# Designing an antibody Fv against dihydroneopterin aldolase

Target, an archaeal dihydroneopterin aldolase: MAYTIGLEGYEVHATHGWFDHELERTQPFVVDVTVVTASAGATQLDATVNYADLQGAVDAVLLESEQPYRLLEAMVDAILDRLMATPGVAKATVRIAKPEAPLPHPGGCPWVEASRATEAEP

Starting Fv, numbered sequentially along each chain: VH: EVQLVESGGGLVQPKGSLKLSCAASGFEFGIYSMNWVRQAPGKGLEWVARIDEPDDGSATYYADSVKDRFTISRDDSQSMLYLQMNNLKTEDTAMYYCVRREIKNIDGGPRWYFAYWGQGTLVTVSA VL: DIQMTQSTSSLSASLGDRVTISCRASQDISNDLNWYQQKPDGTVKVLIYYASRLQSGVPSRFSGSGSGTDYSLTISNLEQEDIATYFCQQAYDDPPTFGGGTKLEIK

All structures and binding effects described here are predicted by computation, not measured.

## Round 1: heavy N105V

Heavy N105, in CDR-H3, packs against target E66 and shares a backbone hydrogen bond with it. The valine mutant comes out behind the starting design, which remains the template, the best design so far.

Valine keeps the backbone bond and contacts target T15 and P68, while heavy D56 loses its salt bridge to target R25. This partly polar site may suit an amide better than a hydrocarbon.

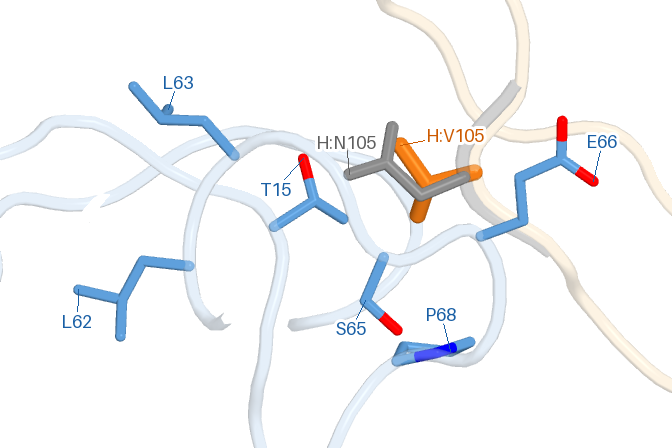
Heavy N105V near target T15, E66 and P68, with the old side chain gray, the new one orange and target residues blue. Dashes in these pictures mark polar contacts in a single prediction; some don't hold up in repeat predictions, and the text doesn't count them.

## Round 2: heavy I31W/D55W/I103R

Heavy I31 rests against target W18, F19 and R70 and bonds backbone to backbone with target D20. Heavy D55 touches target F19 and hydrogen-bonds to H21, and heavy I103 lies on target D20, L23 and E24.

Predicted affinity decreases sharply, and the mutations are dropped. No reliable binding arrangement emerges. The larger side chains may crowd the interface, but their effects cannot be separated.

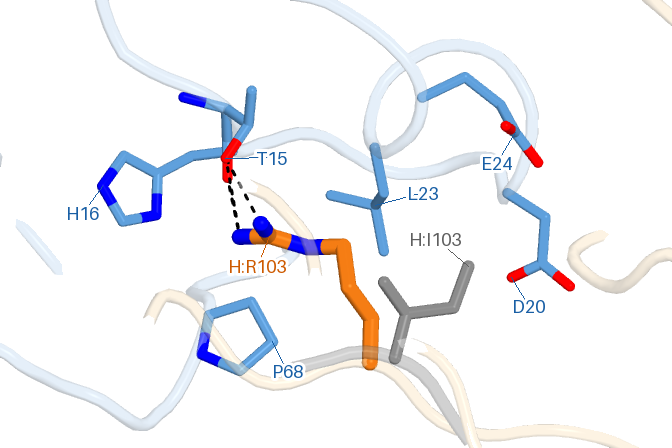
Heavy I103R near target D20, L23 and E24.

## Round 3: heavy Y32N

Heavy Y32, in CDR-H1, lies against target D20 and R70. With asparagine the prediction is essentially level, so the template stays.

Asparagine gives up target R70 but hydrogen-bonds to D20, and heavy E53 moves close to that like-charged aspartate. Gains and losses may cancel, and the ring appears dispensable.

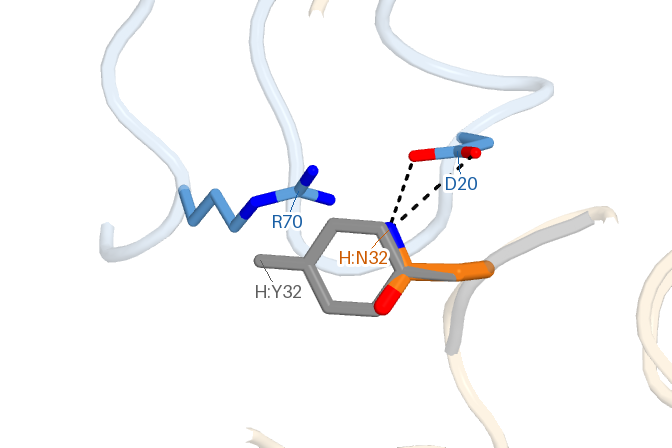
Heavy Y32N with target D20 and R70.

## Round 4: heavy E53D/D55S/I103Y

Heavy E53 and D55, in CDR-H2, both touch target F19 and hydrogen-bond to H21, heavy E53 through the histidine's backbone. Heavy I103 covers target D20, L23 and E24. This combination outperforms the template in silico and replaces it.

Heavy D53 adds a bond to the side chain of target H21, and heavy S55 preserves the aspartate's contacts. Heavy Y103 keeps the packing and hydrogen-bonds to target E24. Heavy N105 gains a bond to the backbone of target T15, while heavy R101 loses its salt bridge to target E24. Richer hydrogen bonding and less negative charge facing an acidic surface could explain the gain, though no single mutation can be credited.

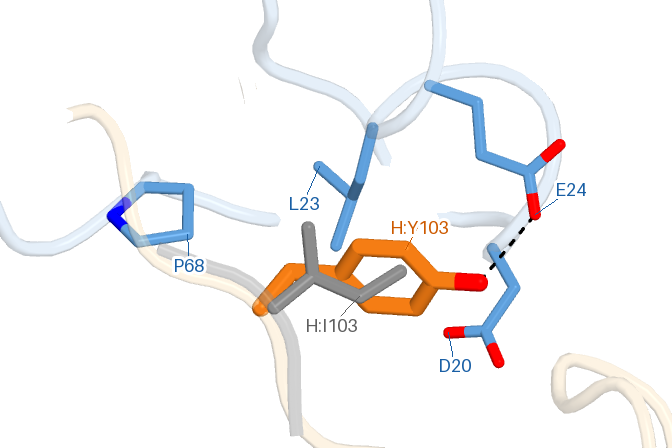
Heavy I103Y with target D20, L23 and E24.

## Round 5: heavy K104P

Heavy K104 hydrogen-bonds to target Q67. Proline falls far behind in the prediction and is discarded.

The complex cannot be modelled with confidence. Proline removes the lysine's donor groups and restricts the backbone, which may distort CDR-H3 just where heavy N105 pairs with target E66.

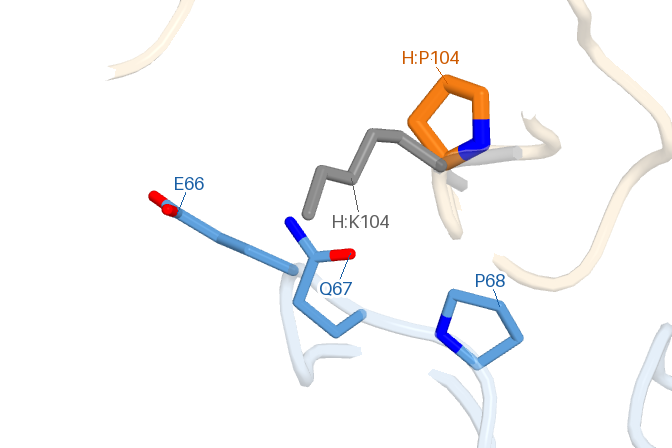
Heavy K104P beside target E66, Q67 and P68.

## Round 6: heavy Y32F/K104Q/N105Y

Heavy Y32 contacts target D20 and R70, and heavy K104 bonds to target Q67. Heavy N105 hydrogen-bonds to target T15 and the backbone of E66. Together the mutations underperform badly in silico, leaving the template unchanged.

There is no dependable structure to inspect. Disturbing adjacent polar residues in CDR-H3 is a plausible cause, but none of these mutations is tested alone.

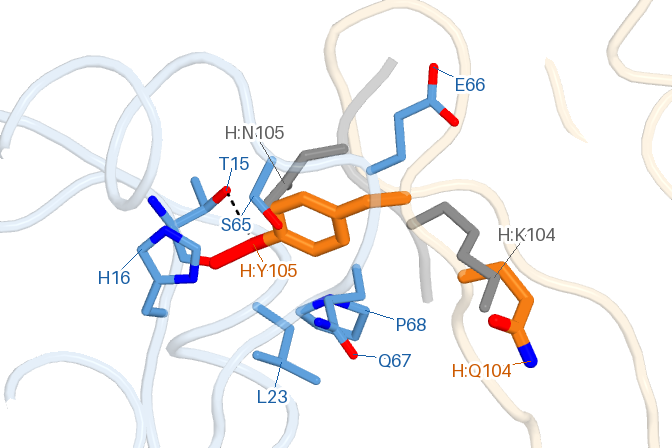
Heavy N105Y/K104Q near target T15, E66, Q67 and P68.

## Round 7: heavy Y32T

The template still has heavy Y32 against target D20 and R70. Predicted affinity decreases with threonine, so tyrosine is retained.

Threonine only grazes target D20, and neighboring heavy S33 loses its side-chain hydrogen bond to that residue. Heavy R100 approaches the like-charged target R70, although heavy R101 regains its bridge to target E24. Unlike asparagine, threonine supplies no bond to target D20, which may leave these losses uncompensated.

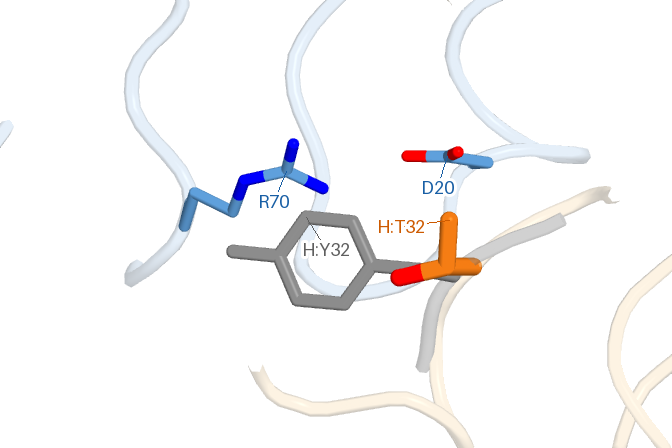
Heavy Y32T with target D20 and R70.

## Round 8: heavy S33I

Heavy S33 hydrogen-bonds to target D20 through both backbone and side chain. Isoleucine comes out ahead in the prediction, giving a new template.

The backbone bond survives, and packing against target D20 replaces the hydroxyl's bond. Heavy R50 and R101 both form salt bridges with target E24. The larger side chain probably fills space and helps settle these arginines around the glutamate.

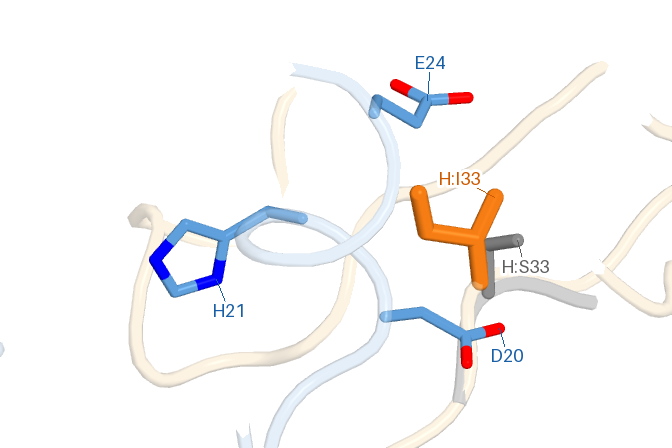
Heavy S33I with target D20, H21 and E24.

## Round 9: heavy R50L

Heavy R50, in CDR-H2, now forms a salt bridge with target E24. The leucine mutant underperforms in silico and is set aside.

Leucine makes no lasting contact with the target. It lacks both the reach and the charge of arginine, which suggests that the bridge contributes.

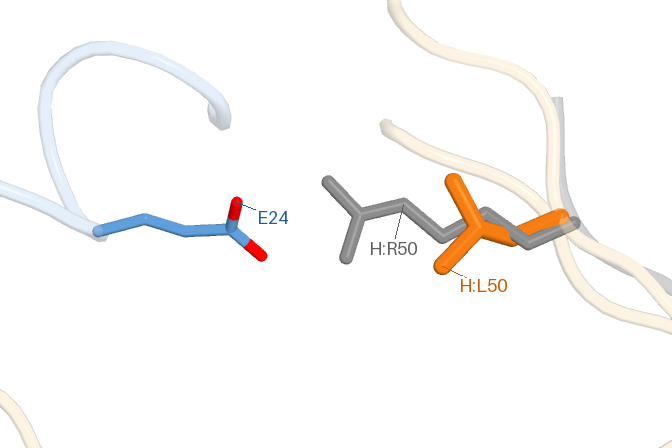
Heavy R50L with target E24.

## Round 10: heavy Y32T

Heavy Y32 still touches target D20 and R70, but its neighbor is now heavy I33. Predicted affinity increases, and threonine joins the template.

As in round 7, threonine hardly reaches target D20, and heavy R100 nears target R70. This time heavy I33 extends its packing to target E24, and there is no serine hydrogen bond to lose. Removing the ring may let isoleucine seat better. The same mutation can thus have opposite predicted effects depending on its neighbor.

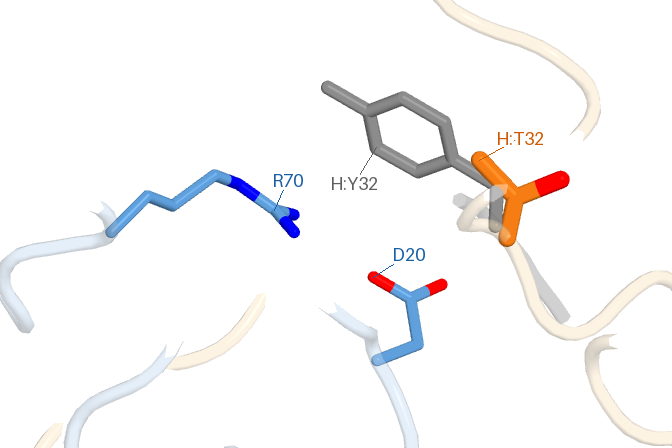
Heavy Y32T beside target D20 and R70.

## Round 11: heavy I33L/R101Y/Y103Q

All of these positions meet target E24: heavy I33 by packing, heavy R101 by a salt bridge and heavy Y103 by packing and a hydrogen bond. Heavy I33 and Y103 also touch target D20. The variant comes out far behind in the prediction and is not kept.

Its placement on the target is uncertain. Remodelling so much around target E24 probably undoes the site, though individual contributions are unresolved.

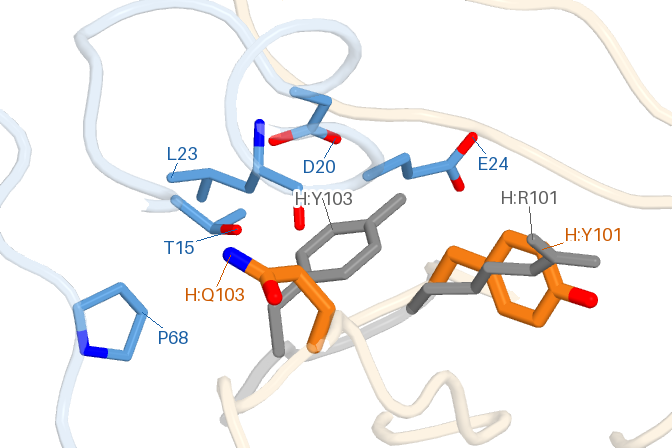
Heavy Y103Q/R101Y laid onto the earlier design's pose, near target D20, L23 and E24.

## Round 12: heavy R101L

Heavy R101, in CDR-H3, pairs with the carboxylate of target E24. With leucine, predicted affinity decreases steeply, so arginine stays.

No trustworthy complex results. Lost charge pairing is a likely factor, but round 4 improved in silico while losing this bridge, so the arginine may also support the loop's shape or overall charge balance.

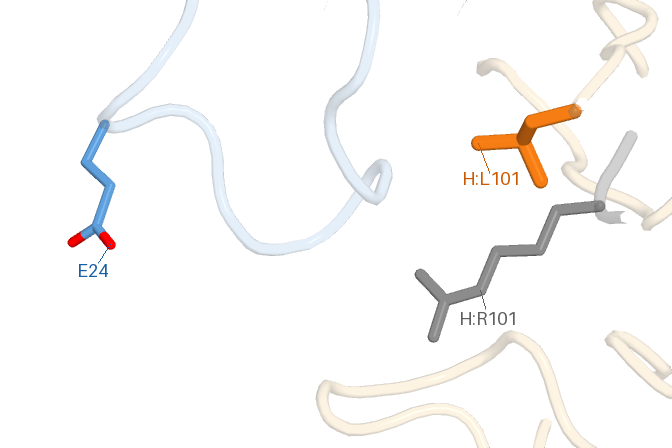
Heavy R101L with target E24.

## Round 13: heavy N105L

Heavy N105 bonds to the backbones of target T15 and E66 and packs against the latter. Leucine underperforms the template in silico and is dropped.

It keeps the bond to target E66 and touches T15 and P68, but loses the hydrogen bond to T15. As with valine, added hydrophobic contact appears to be a poor exchange for the amide.

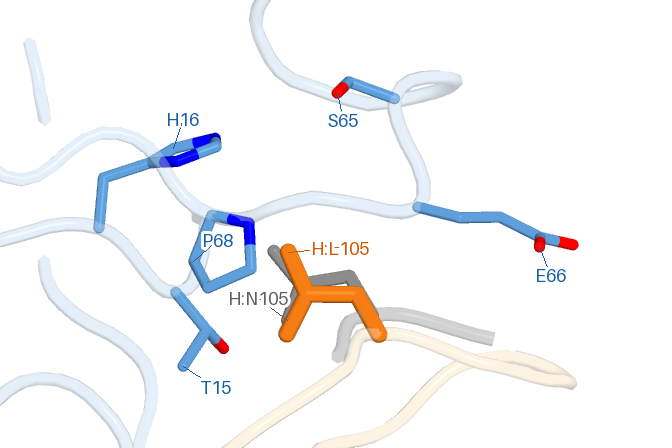
Heavy N105L near target T15, E66 and P68.

## Round 14: heavy I33Q/K104F/P110Y

Heavy I33 sits against target D20 and E24, heavy K104 bonds to target Q67, and heavy P110 touches target T15 and E24. The prediction puts this variant far behind, and the template holds.

Heavy Q33 hydrogen-bonds to target E24, and heavy Y110 spreads across target T15, L23, E24 and R25. However, heavy F104 only brushes target E66, Q67 and P68. Heavy R50 loses its salt bridge, heavy N105 its bond to target T15, and heavy I106 its contact with target E66. The new contacts seem to displace more valuable ones, with no single mutation identifiable as the cause.

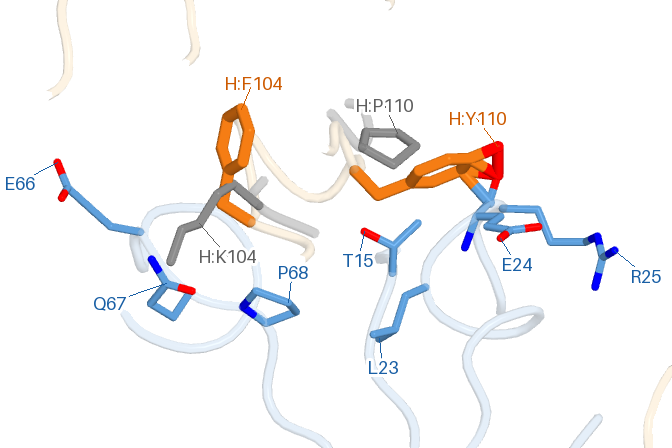
Heavy P110Y/K104F near target T15, L23, E24, R25, E66, Q67 and P68.

## Round 15: heavy I31F

Heavy I31 fits against target W18, F19 and R70 and shares a backbone bond with target D20. Predicted affinity decreases with phenylalanine, which is not carried forward.

The ring keeps the aromatic contacts and the backbone bond but loses target R70, while heavy I33 gains contact with target H21. A compact, branched side chain may fit this patch better than a flat ring.

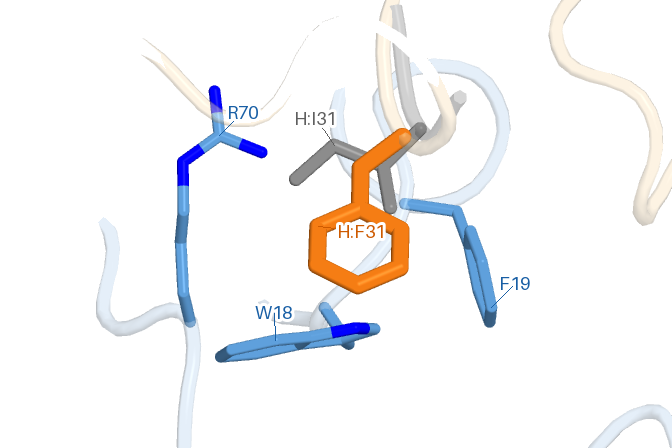
Heavy I31F with target W18, F19 and R70.

## Round 16: heavy D56N

Heavy D56 touches target H21 and forms a salt bridge with target R25. Asparagine leaves predicted affinity about the same, and the template is kept.

Contact with target H21 persists without the bridge. That charge pair apparently adds little, perhaps because water competes for it.

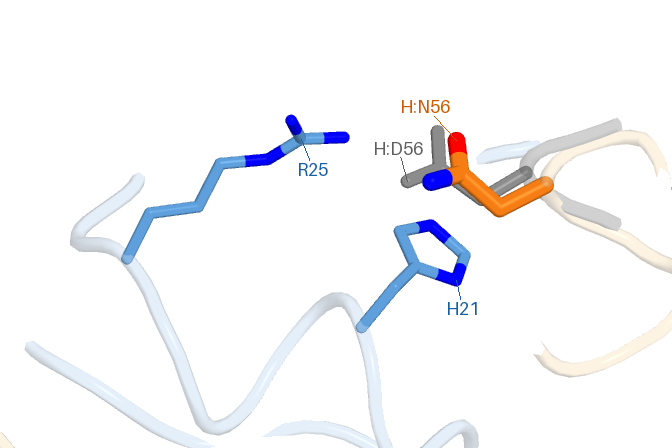
Heavy D56N with target H21 and R25.

## Round 17: heavy D56P

Heavy D56 again starts against target H21 and paired with target R25. Proline performs on a par with it in silico, so aspartate remains.

Proline still touches target H21, but the salt bridge disappears, as does the bond from heavy S55 to target H21. Both appear expendable here.

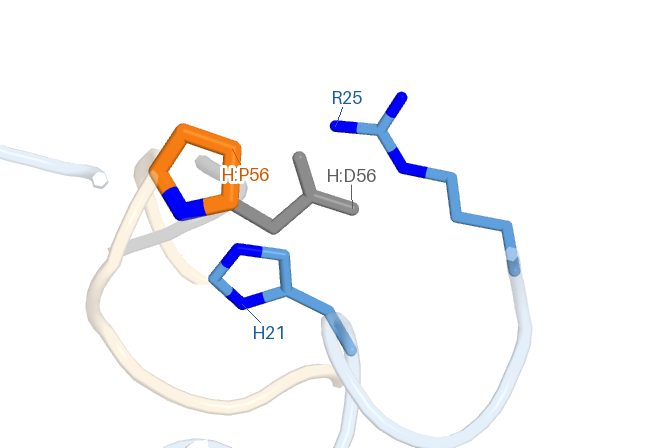
Heavy D56P with target H21 and R25.

## The final design

The best design is the template from round 10, carrying heavy Y32T/S33I/E53D/D55S/I103Y. It comes out far ahead of the start in the prediction, with a confidently modelled interface.

Final sequence: VH: EVQLVESGGGLVQPKGSLKLSCAASGFEFGITIMNWVRQAPGKGLEWVARIDDPSDGSATYYADSVKDRFTISRDDSQSMLYLQMNNLKTEDTAMYYCVRREYKNIDGGPRWYFAYWGQGTLVTVSA VL: DIQMTQSTSSLSASLGDRVTISCRASQDISNDLNWYQQKPDGTVKVLIYYASRLQSGVPSRFSGSGSGTDYSLTISNLEQEDIATYFCQQAYDDPPTFGGGTKLEIK

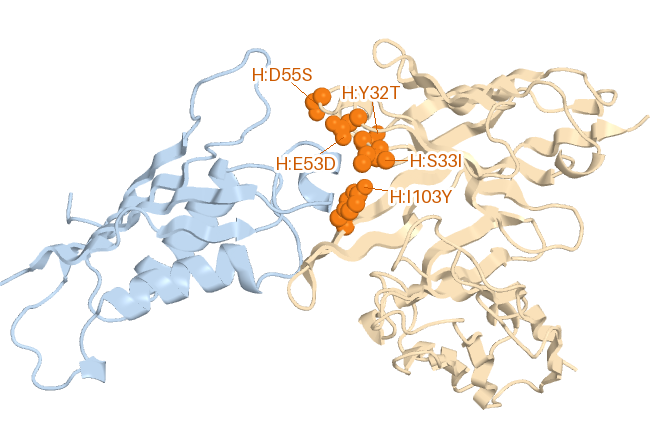
The final complex, with the target pale blue, the binder pale orange and side chains that differ from the start as orange spheres.

## What this target wants

The predictions favor a binder built around target D20 and E24. Arginines at heavy 50 and 101 pair with the glutamate, and isoleucine at heavy 33 packs against both acids. Threonine at heavy 32 is favored alongside that isoleucine, but not alongside serine. Heavy Y103 combines packing with a hydrogen bond to target E24, and short polar residues at heavy 53 and 55 meet target F19 and H21, although these are supported only as a set.

Against target W18, F19 and R70, the predictions prefer isoleucine to phenylalanine at heavy 31. Along target E66 and Q67, they favor keeping heavy K104 and N105, whose amide also reaches target T15. Light R53 bridges to target E66 but is untested, and heavy 56 tolerates losing its charge.

The changes to avoid, according to the predictions, are leucine in place of heavy R50 or R101, proline at heavy 104, hydrophobic residues at heavy 105, and several bulky substitutions at once.